How does a small protein grip a surface where greasy side chains lie among charged ones? This site, made of strands and loops, mixes valines, leucine, methionine and tryptophan with glutamates and arginine. Covering its hydrocarbon releases water, but covering its polar groups carries a cost unless the binder supplies partners for them.

The target is a DUF4185 domain-containing protein from Gemmatimonadota, possibly a single domain of it: MEGFPPEHCRVAACVVGGDEAYVVLDTGPVGYPYLYGSVVSRGPRGWEAGTSGNGGGGWTLTDWEHDLGTAYIYDEAPAGADRIRAVYAEDVKEVAVSGAVYLVAWWRVPSGEMGPEVLAFRVGGTWKPAI

The starting design is a 90-residue minibinder: MIKLSVPPSDRGKELLEKYEDEIEEAAEEAAEEAEDPNYTLELNKVIDLADGEDEDDPDSVADPLRFVLTIDGEPEPLNFFFNKDGKLLN

Backbone model:
Amino acid sequence: MEGFPPEHCRVAACVVGGDEAYVVLDTGPVGYPYLYGSVVSRGPRGWEAGTSGNGGGGWTLTDWEHDLGTAYIYDEAPAGADRIRAVYAEDVKEVAVSGAVYLVAWWRVPSGEMGPEVLAFRVGGTWKPAI
Amino acid sequence: MIKLSVPPSDRGKELLEKYEDEIEEAAEEAAEEAEDPNYTLELNKVIDLADGEDEDDPDSVADPLRFVLTIDGEPEPLNFFFNKDGKLLN
Repeated sequence: MEGFPPEHCRVAACVVGGDEAYVVLDTGPVGYPYLYGSVVSRGPRGWEAGTSGNGGGGWTLTDWEHDLGTAYIYDEAPAGADRIRAVYAEDVKEVAVSGAVYLVAWWRVPSGEMGPEVLAFRVGGTWKPAI
Repeated sequence: MIKLSVPPSDRGKELLEKYEDEIEEAAEEAAEEAEDPNYTLELNKVIDLADGEDEDDPDSVADPLRFVLTIDGEPEPLNFFFNKDGKLLN
């Protein structure tokens, strides 16, 4: 298993919340996704990468002074999914799924006892539970 | 035994009463797999997902009952999903 040099990385999903963003990269060969996620923040020279990892969901500290961070969840989307509902700390978000990877983020939230969770995907106009 | 941390809506109460056996059975199966008979199950929130969406599709999720199941001090979600007519979709 190797790192992901720049010429082998593709942006699979990206969401922006003000001066913060979360980016999911696919470093795998065609047909075999290998996903990495990274918090990105706006610095003096533009967007700068922060903490990254290959876990599909969690919470990453971004504001040490206030103990706030980014909650995130991403993975390969079910075939045909065009929307997702996910929850973190009782905050439900419904967002579009525009490709093979879904990504939902919550900005400037405290760490919780449970991570983010997918509740449902919309496939063919029907909301399917994420069992 | 289901502990309520928030009061359910009238609909949430109806679904909880109608499906109490299924909900408790799922919690017991998880506890048996973990070998901990002293689980706790707490209703976290009834989340209204579907105001104005395609609620007439009998296969489409309209409501969840979202529980926190604690086994050996570790919380995890346990969710049940229902269509607009209150049919369990799990």

Every structure and binding effect described here is computed, with none measured. Each mutant is built from the best design so far and compared with it.

What happens with S60I, in a binder loop? The replacement is predicted to be strongly deleterious. Serine rests against the target's T126 and hydrogen-bonds to the backbone of W127, whereas the mutant has no reliable modelled placement. Isoleucine lacks a hydroxyl and adds branched bulk, either of which could upset this close approach.

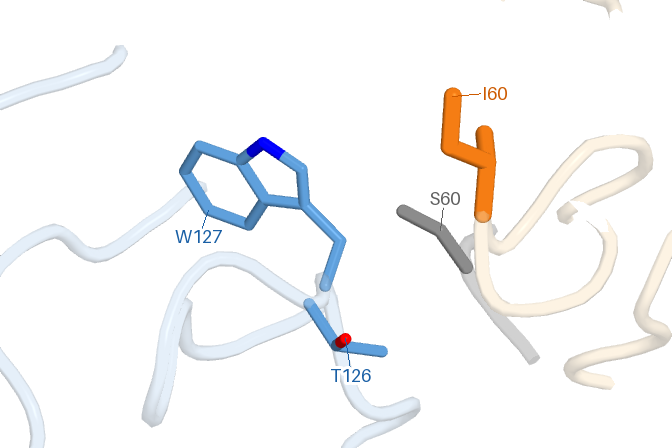
S60I, overlaid on the earlier design's pose near target T126 and W127, with the old side chain gray, the new one orange and target residues blue. In every panel, a dashed line is a polar contact in that particular model; the text follows the consensus of the predictions, so the two can differ.

How does N79A, in the binder's third strand, fare? It is predicted to be severely damaging. Asparagine hydrogen-bonds to the target's E117, and with alanine the complex cannot be modelled with confidence. A methyl group offers a carboxylate no partner, which is the likely trouble.

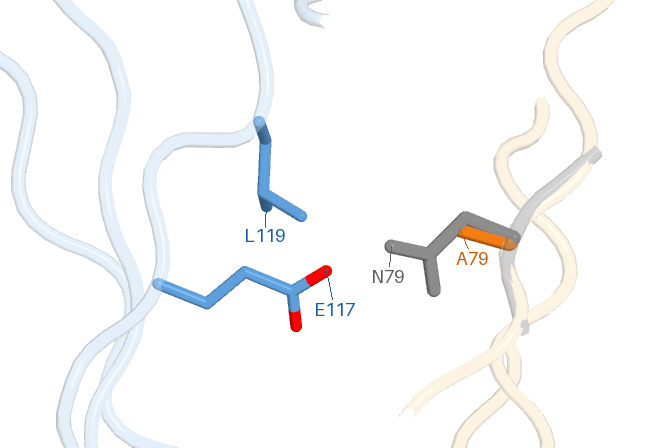
N79A, superimposed on the earlier pose beside target E117 and L119.

What about E55D, in a loop, together with P64V, in the second strand? The pair is predicted to be highly beneficial and becomes the best design so far. Neither original residue holds a steady target contact. Afterwards D55 only grazes the target's G125 and W127, and V64 still has no lasting contact.

Elsewhere, binder K45 gains a salt bridge to target E90, S60 settles against W127 and F81 reaches I131, while V61 loses its packing on W127 and P75 leaves M114. The binder may be seating itself differently, but neither replacement can be credited alone.

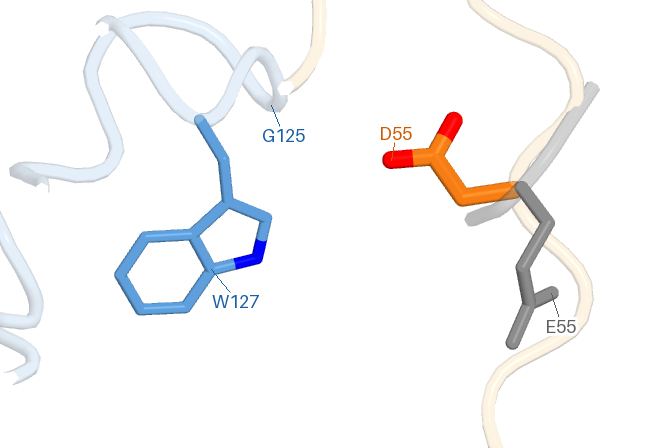
E55D with target G125 and W127.

What follows from K45Y, in the first strand, with F81L, in the third? The combination is predicted to be deleterious. Tyrosine lies against the target's A89 and E90 but cannot keep lysine's salt bridge. Leucine holds only P129, where phenylalanine also covers L119 and I131. Binder V61 picks up target A120 and W127, apparently too little compensation, and the blame cannot be divided between the replacements.

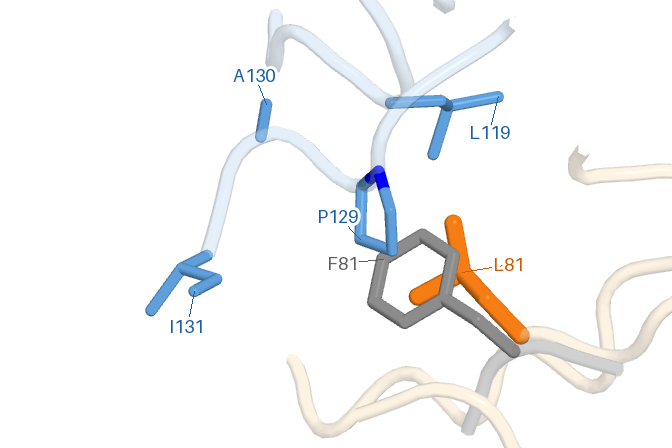
F81L with target L119, P129, A130 and I131.

What does R66M do in the second strand? It is predicted to be advantageous, and the mutant is carried forward. Arginine forms a salt bridge with the target's E117, while methionine packs against V87, E117 and L119. The bridge from binder K45 to target E90 disappears as well. Covering hydrocarbon here seems to be worth more than these charge pairs, perhaps because water competes well for exposed charges.

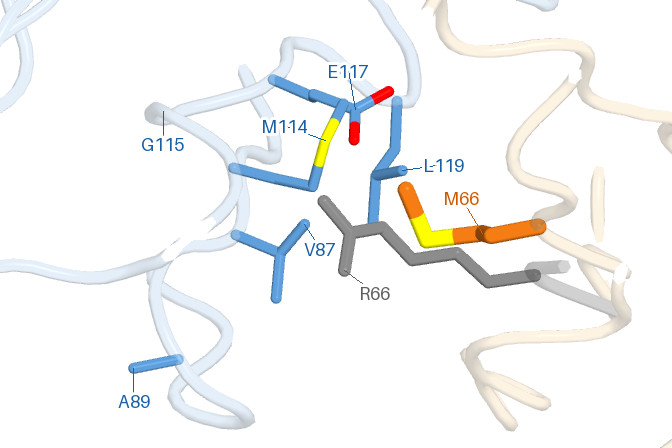
R66M among target V87, A89, M114, G115, E117 and L119.

How does the binder's loop respond to V61L? This small addition is predicted to be very damaging. Both residues make a backbone hydrogen bond with the target's W127, but valine packs on P129 and leucine on W127. Binder L89 now meets P129, while L49 loses target L119 and S60 its packing against W127. The longer side chain may nudge the whole loop out of place.

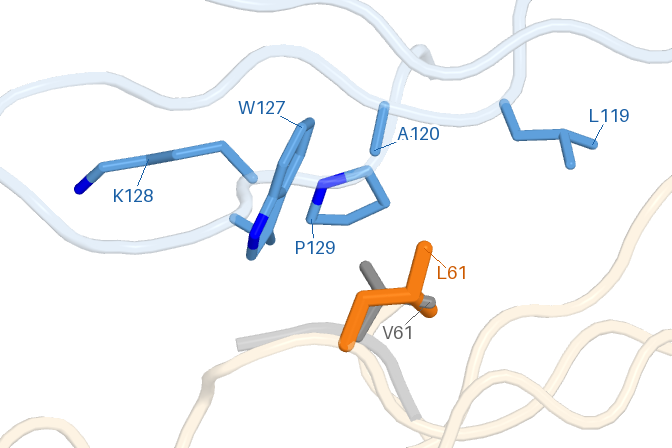
V61L beside target L119, A120, W127, K128 and P129.

And S60L, next door? Leucine is predicted to be sharply deleterious. Serine both touches the target's W127 and hydrogen-bonds to its backbone, and without it no dependable binding arrangement emerges. Since isoleucine behaves similarly, the position probably needs small size, a hydroxyl or both.

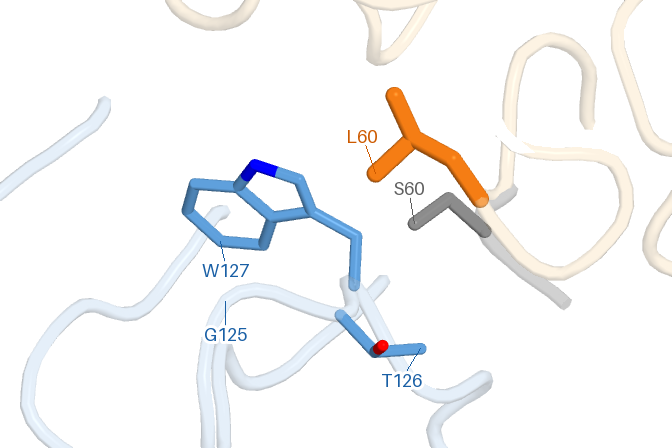
S60L, overlaid on the earlier pose near target G125, T126 and W127.

What comes of D57S in the same loop? It is predicted to be neutral, so D57 stays. Aspartate hydrogen-bonds to the target's T126, which the shorter serine merely brushes. That bond appears to add little, a reminder that hydrogen bonds differ widely in value.

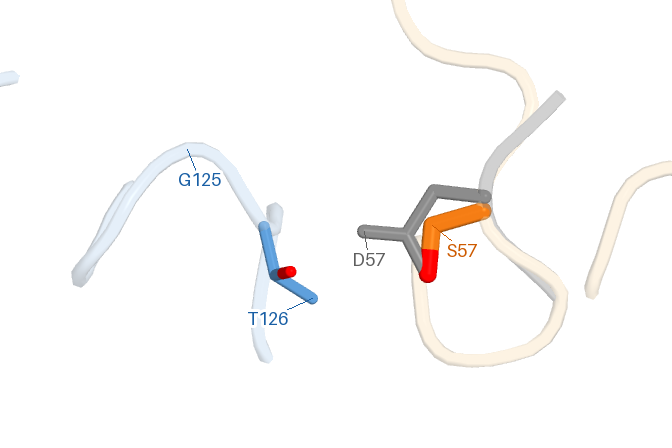
D57S with target G125 and T126.

What is the effect of P77F in the third strand? It is predicted to be beneficial, giving a new best design so far. Proline touches the target's E117, and phenylalanine keeps that contact while extending to M114. Binder K45 also gains a hydrogen bond to the backbone of target A89, and I47 reaches V87. Aromatic rings pack well against methionine, a plausible source of the gain, though removing proline might also help the strand.

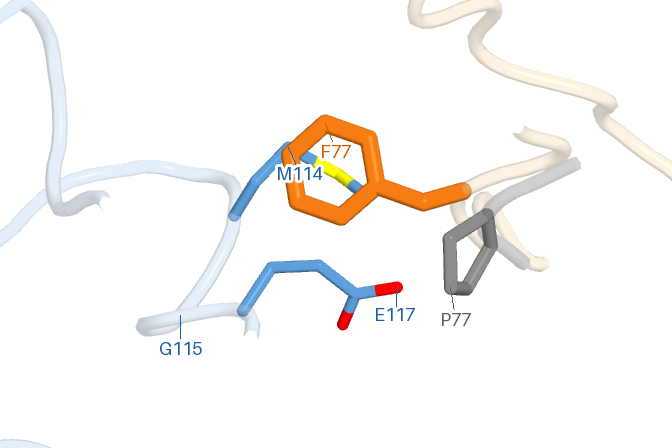
P77F with target M114, G115 and E117.

Where does F77Y lead? Tyrosine is predicted to be tolerated, without a clear gain, and F77 is retained. Both rings lie against the target's M114 and E117. The ring presumably does the work, with the hydroxyl contributing little.

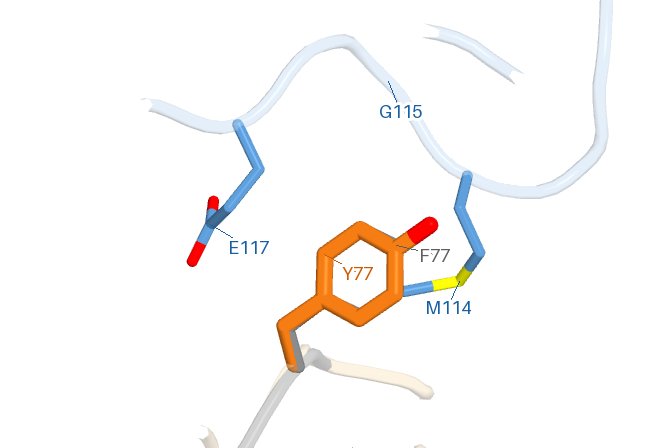
F77Y with target M114, G115 and E117.

How does I47M perform in the first strand? The prediction is that it is damaging. Isoleucine touches the target's V87, V92 and L119, whereas methionine keeps only V92, and binder V68 loses target M114. A compact, branched side chain seems to fit this hydrophobic patch better than a flexible one.

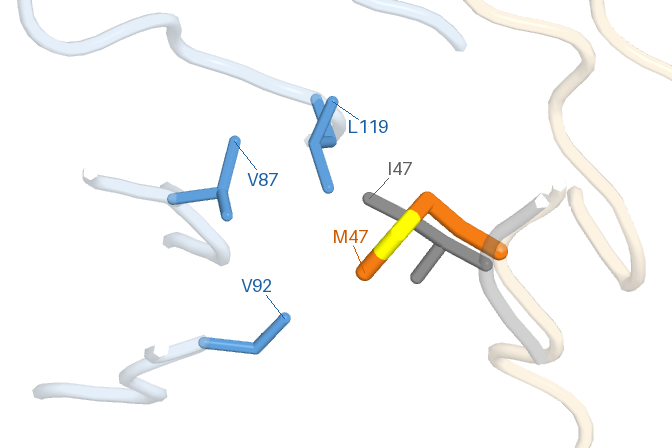
I47M with target V87, V92 and L119.

What does N79A do now that M66 and F77 are present? It is again predicted to be strongly deleterious. The hydrogen bond to the target's E117 is removed, and the binder's placement becomes uncertain. The added packing around E117 apparently cannot substitute for a polar partner.

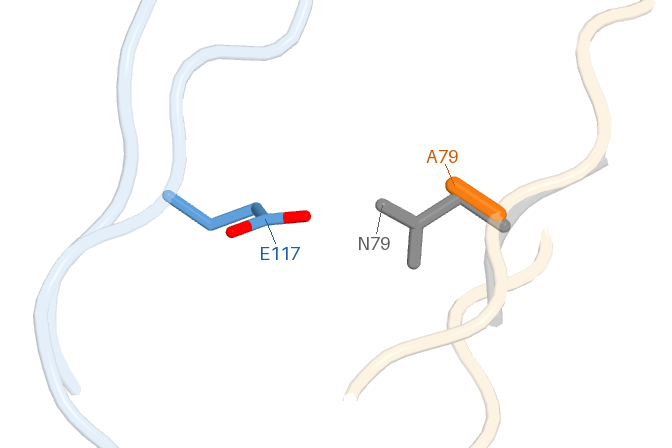
N79A, superimposed on the earlier pose beside target E117.

What if I47L and M66F are made together? They are predicted to be severely damaging. The original side chains both touch the target's V87 and L119, with I47 also on V92 and M66 on E117, but the mutant yields no trustworthy complex. Reshaping neighbours on a shared patch may crowd it, although either replacement alone could be responsible.

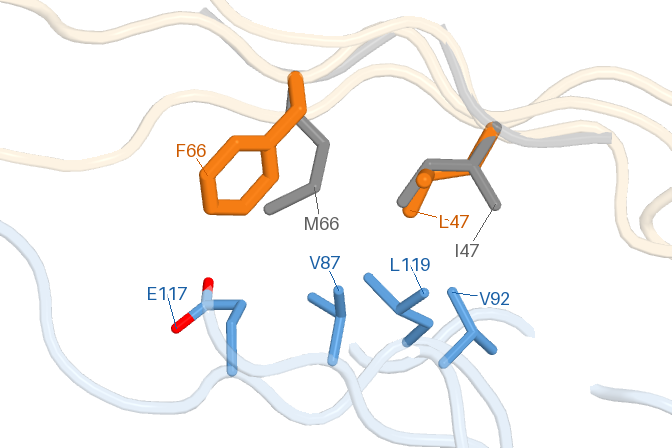
M66F and I47L, overlaid on the earlier pose with target V87, V92, E117 and L119.

What does D55Y bring to the loop? It is predicted to be neutral, and D55 remains. Aspartate scarcely reaches the target's W127, while tyrosine packs against it and hydrogen-bonds to R85. The contacts do not explain why this brings no gain.

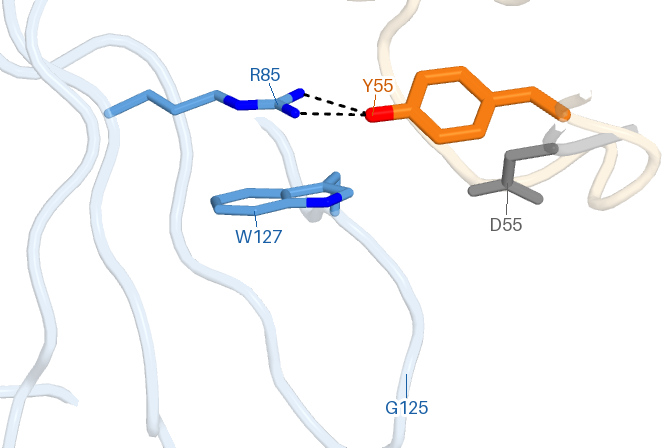
D55Y with target R85, G125 and W127.

What about the binder loop replacements E53M and N90K? Together they are predicted to be highly deleterious. E53 forms a salt bridge with the target's R85, though it also lies near the like-charged E94, and methionine hardly touches R85. At the binder's end, lysine rests on target P129 where asparagine rests on I131. Binder I47, V68 and F81 also lose target V92, M114 and A130, respectively. The lost bridge may matter, but its share is unknown.

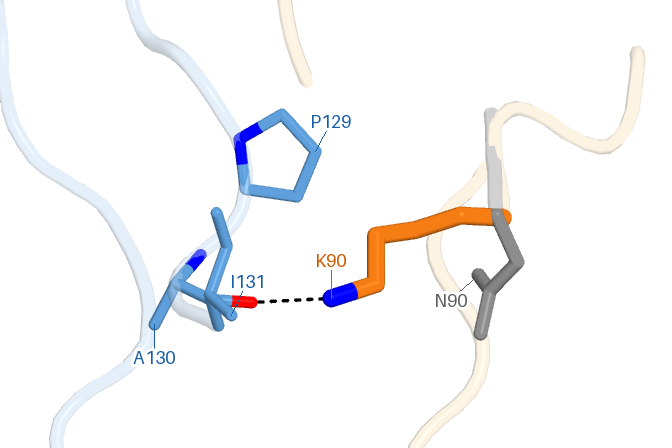
N90K with target P129, A130 and I131.

How do D59K, in a loop, and F77L fare as a pair? A heavily damaging effect is predicted. Either residue at 59 only skims the target's T126 and W127, and leucine keeps phenylalanine's partners, M114 and E117. However, binder V68 and P75 both lose M114, and N90 loses I131. The smaller leucine may support that region less well, or the charge reversal may disturb the loop.

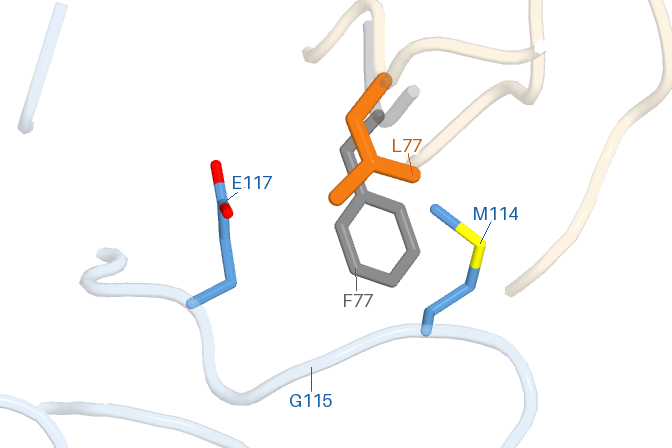
F77L with target M114, G115 and E117.

What happens with F81N? It is predicted to be deleterious. Phenylalanine spans the target's L119, P129, A130 and I131, while asparagine touches only P129. Leucine shows the same shrinkage, suggesting that this patch calls for breadth as well as hydrophobicity.

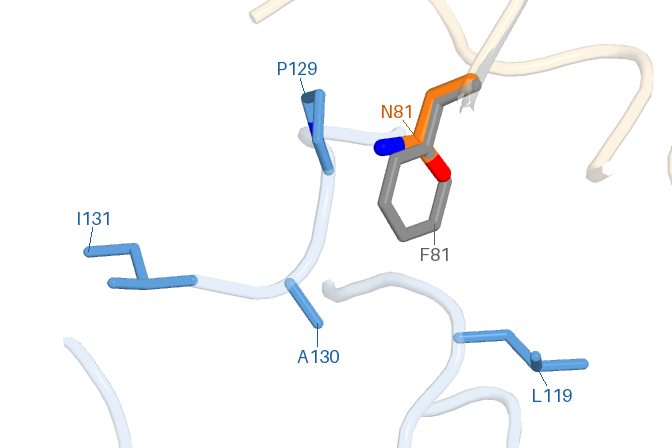
F81N with target L119, P129, A130 and I131.

What results from I47K with F77M? This mutant is predicted to be strongly damaging. Isoleucine covers the target's V87, V92 and L119, and phenylalanine covers M114 and E117, but with both replaced the model settles on no convincing arrangement. Placing a charge on a hydrophobic patch is probably costly, though its effect cannot be separated from the loss of the ring.

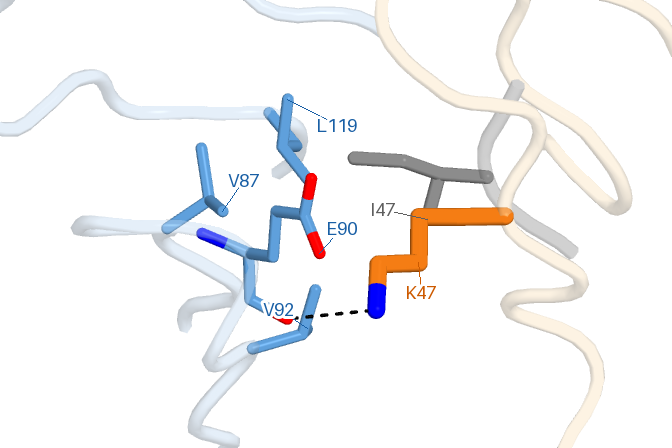
I47K, overlaid on the earlier pose near target V87, E90, V92 and L119.

The best design overall carries E55D, P64V, R66M and P77F. It is predicted to be far better than the start, with a confidently modelled interface.

Its sequence is: MIKLSVPPSDRGKELLEKYEDEIEEAAEEAAEEAEDPNYTLELNKVIDLADGEDDDDPDSVADVLMFVLTIDGEPEFLNFFFNKDGKLLN

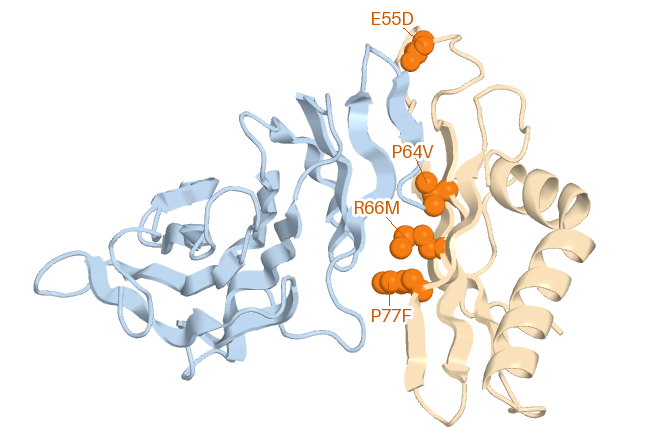
The whole final complex, with the target pale blue, the binder pale orange and the side chains that differ from the start as orange spheres.

What, then, does this target want? The predictions favor well-fitted hydrophobic cover from the binder's strands: branched isoleucine at 47 and methionine at 66 over the target's V87 and L119, an aromatic ring at 77 against M114, and phenylalanine at 81 across L119 and P129 to I131. They also favor particular polar partners, with binder N79 hydrogen-bonding to target E117, and S60 and the compact V61 meeting the backbone of W127. Binder positions 55 and 57 look more forgiving, though D55 and V64 are worth keeping as the pair that arrives with a large predicted gain.

The changes to avoid, on these predictions, are larger hydrophobic side chains at binder positions 60 and 61, removal of the amide at 79, a smaller side chain at 81 and loss of isoleucine's shape at 47.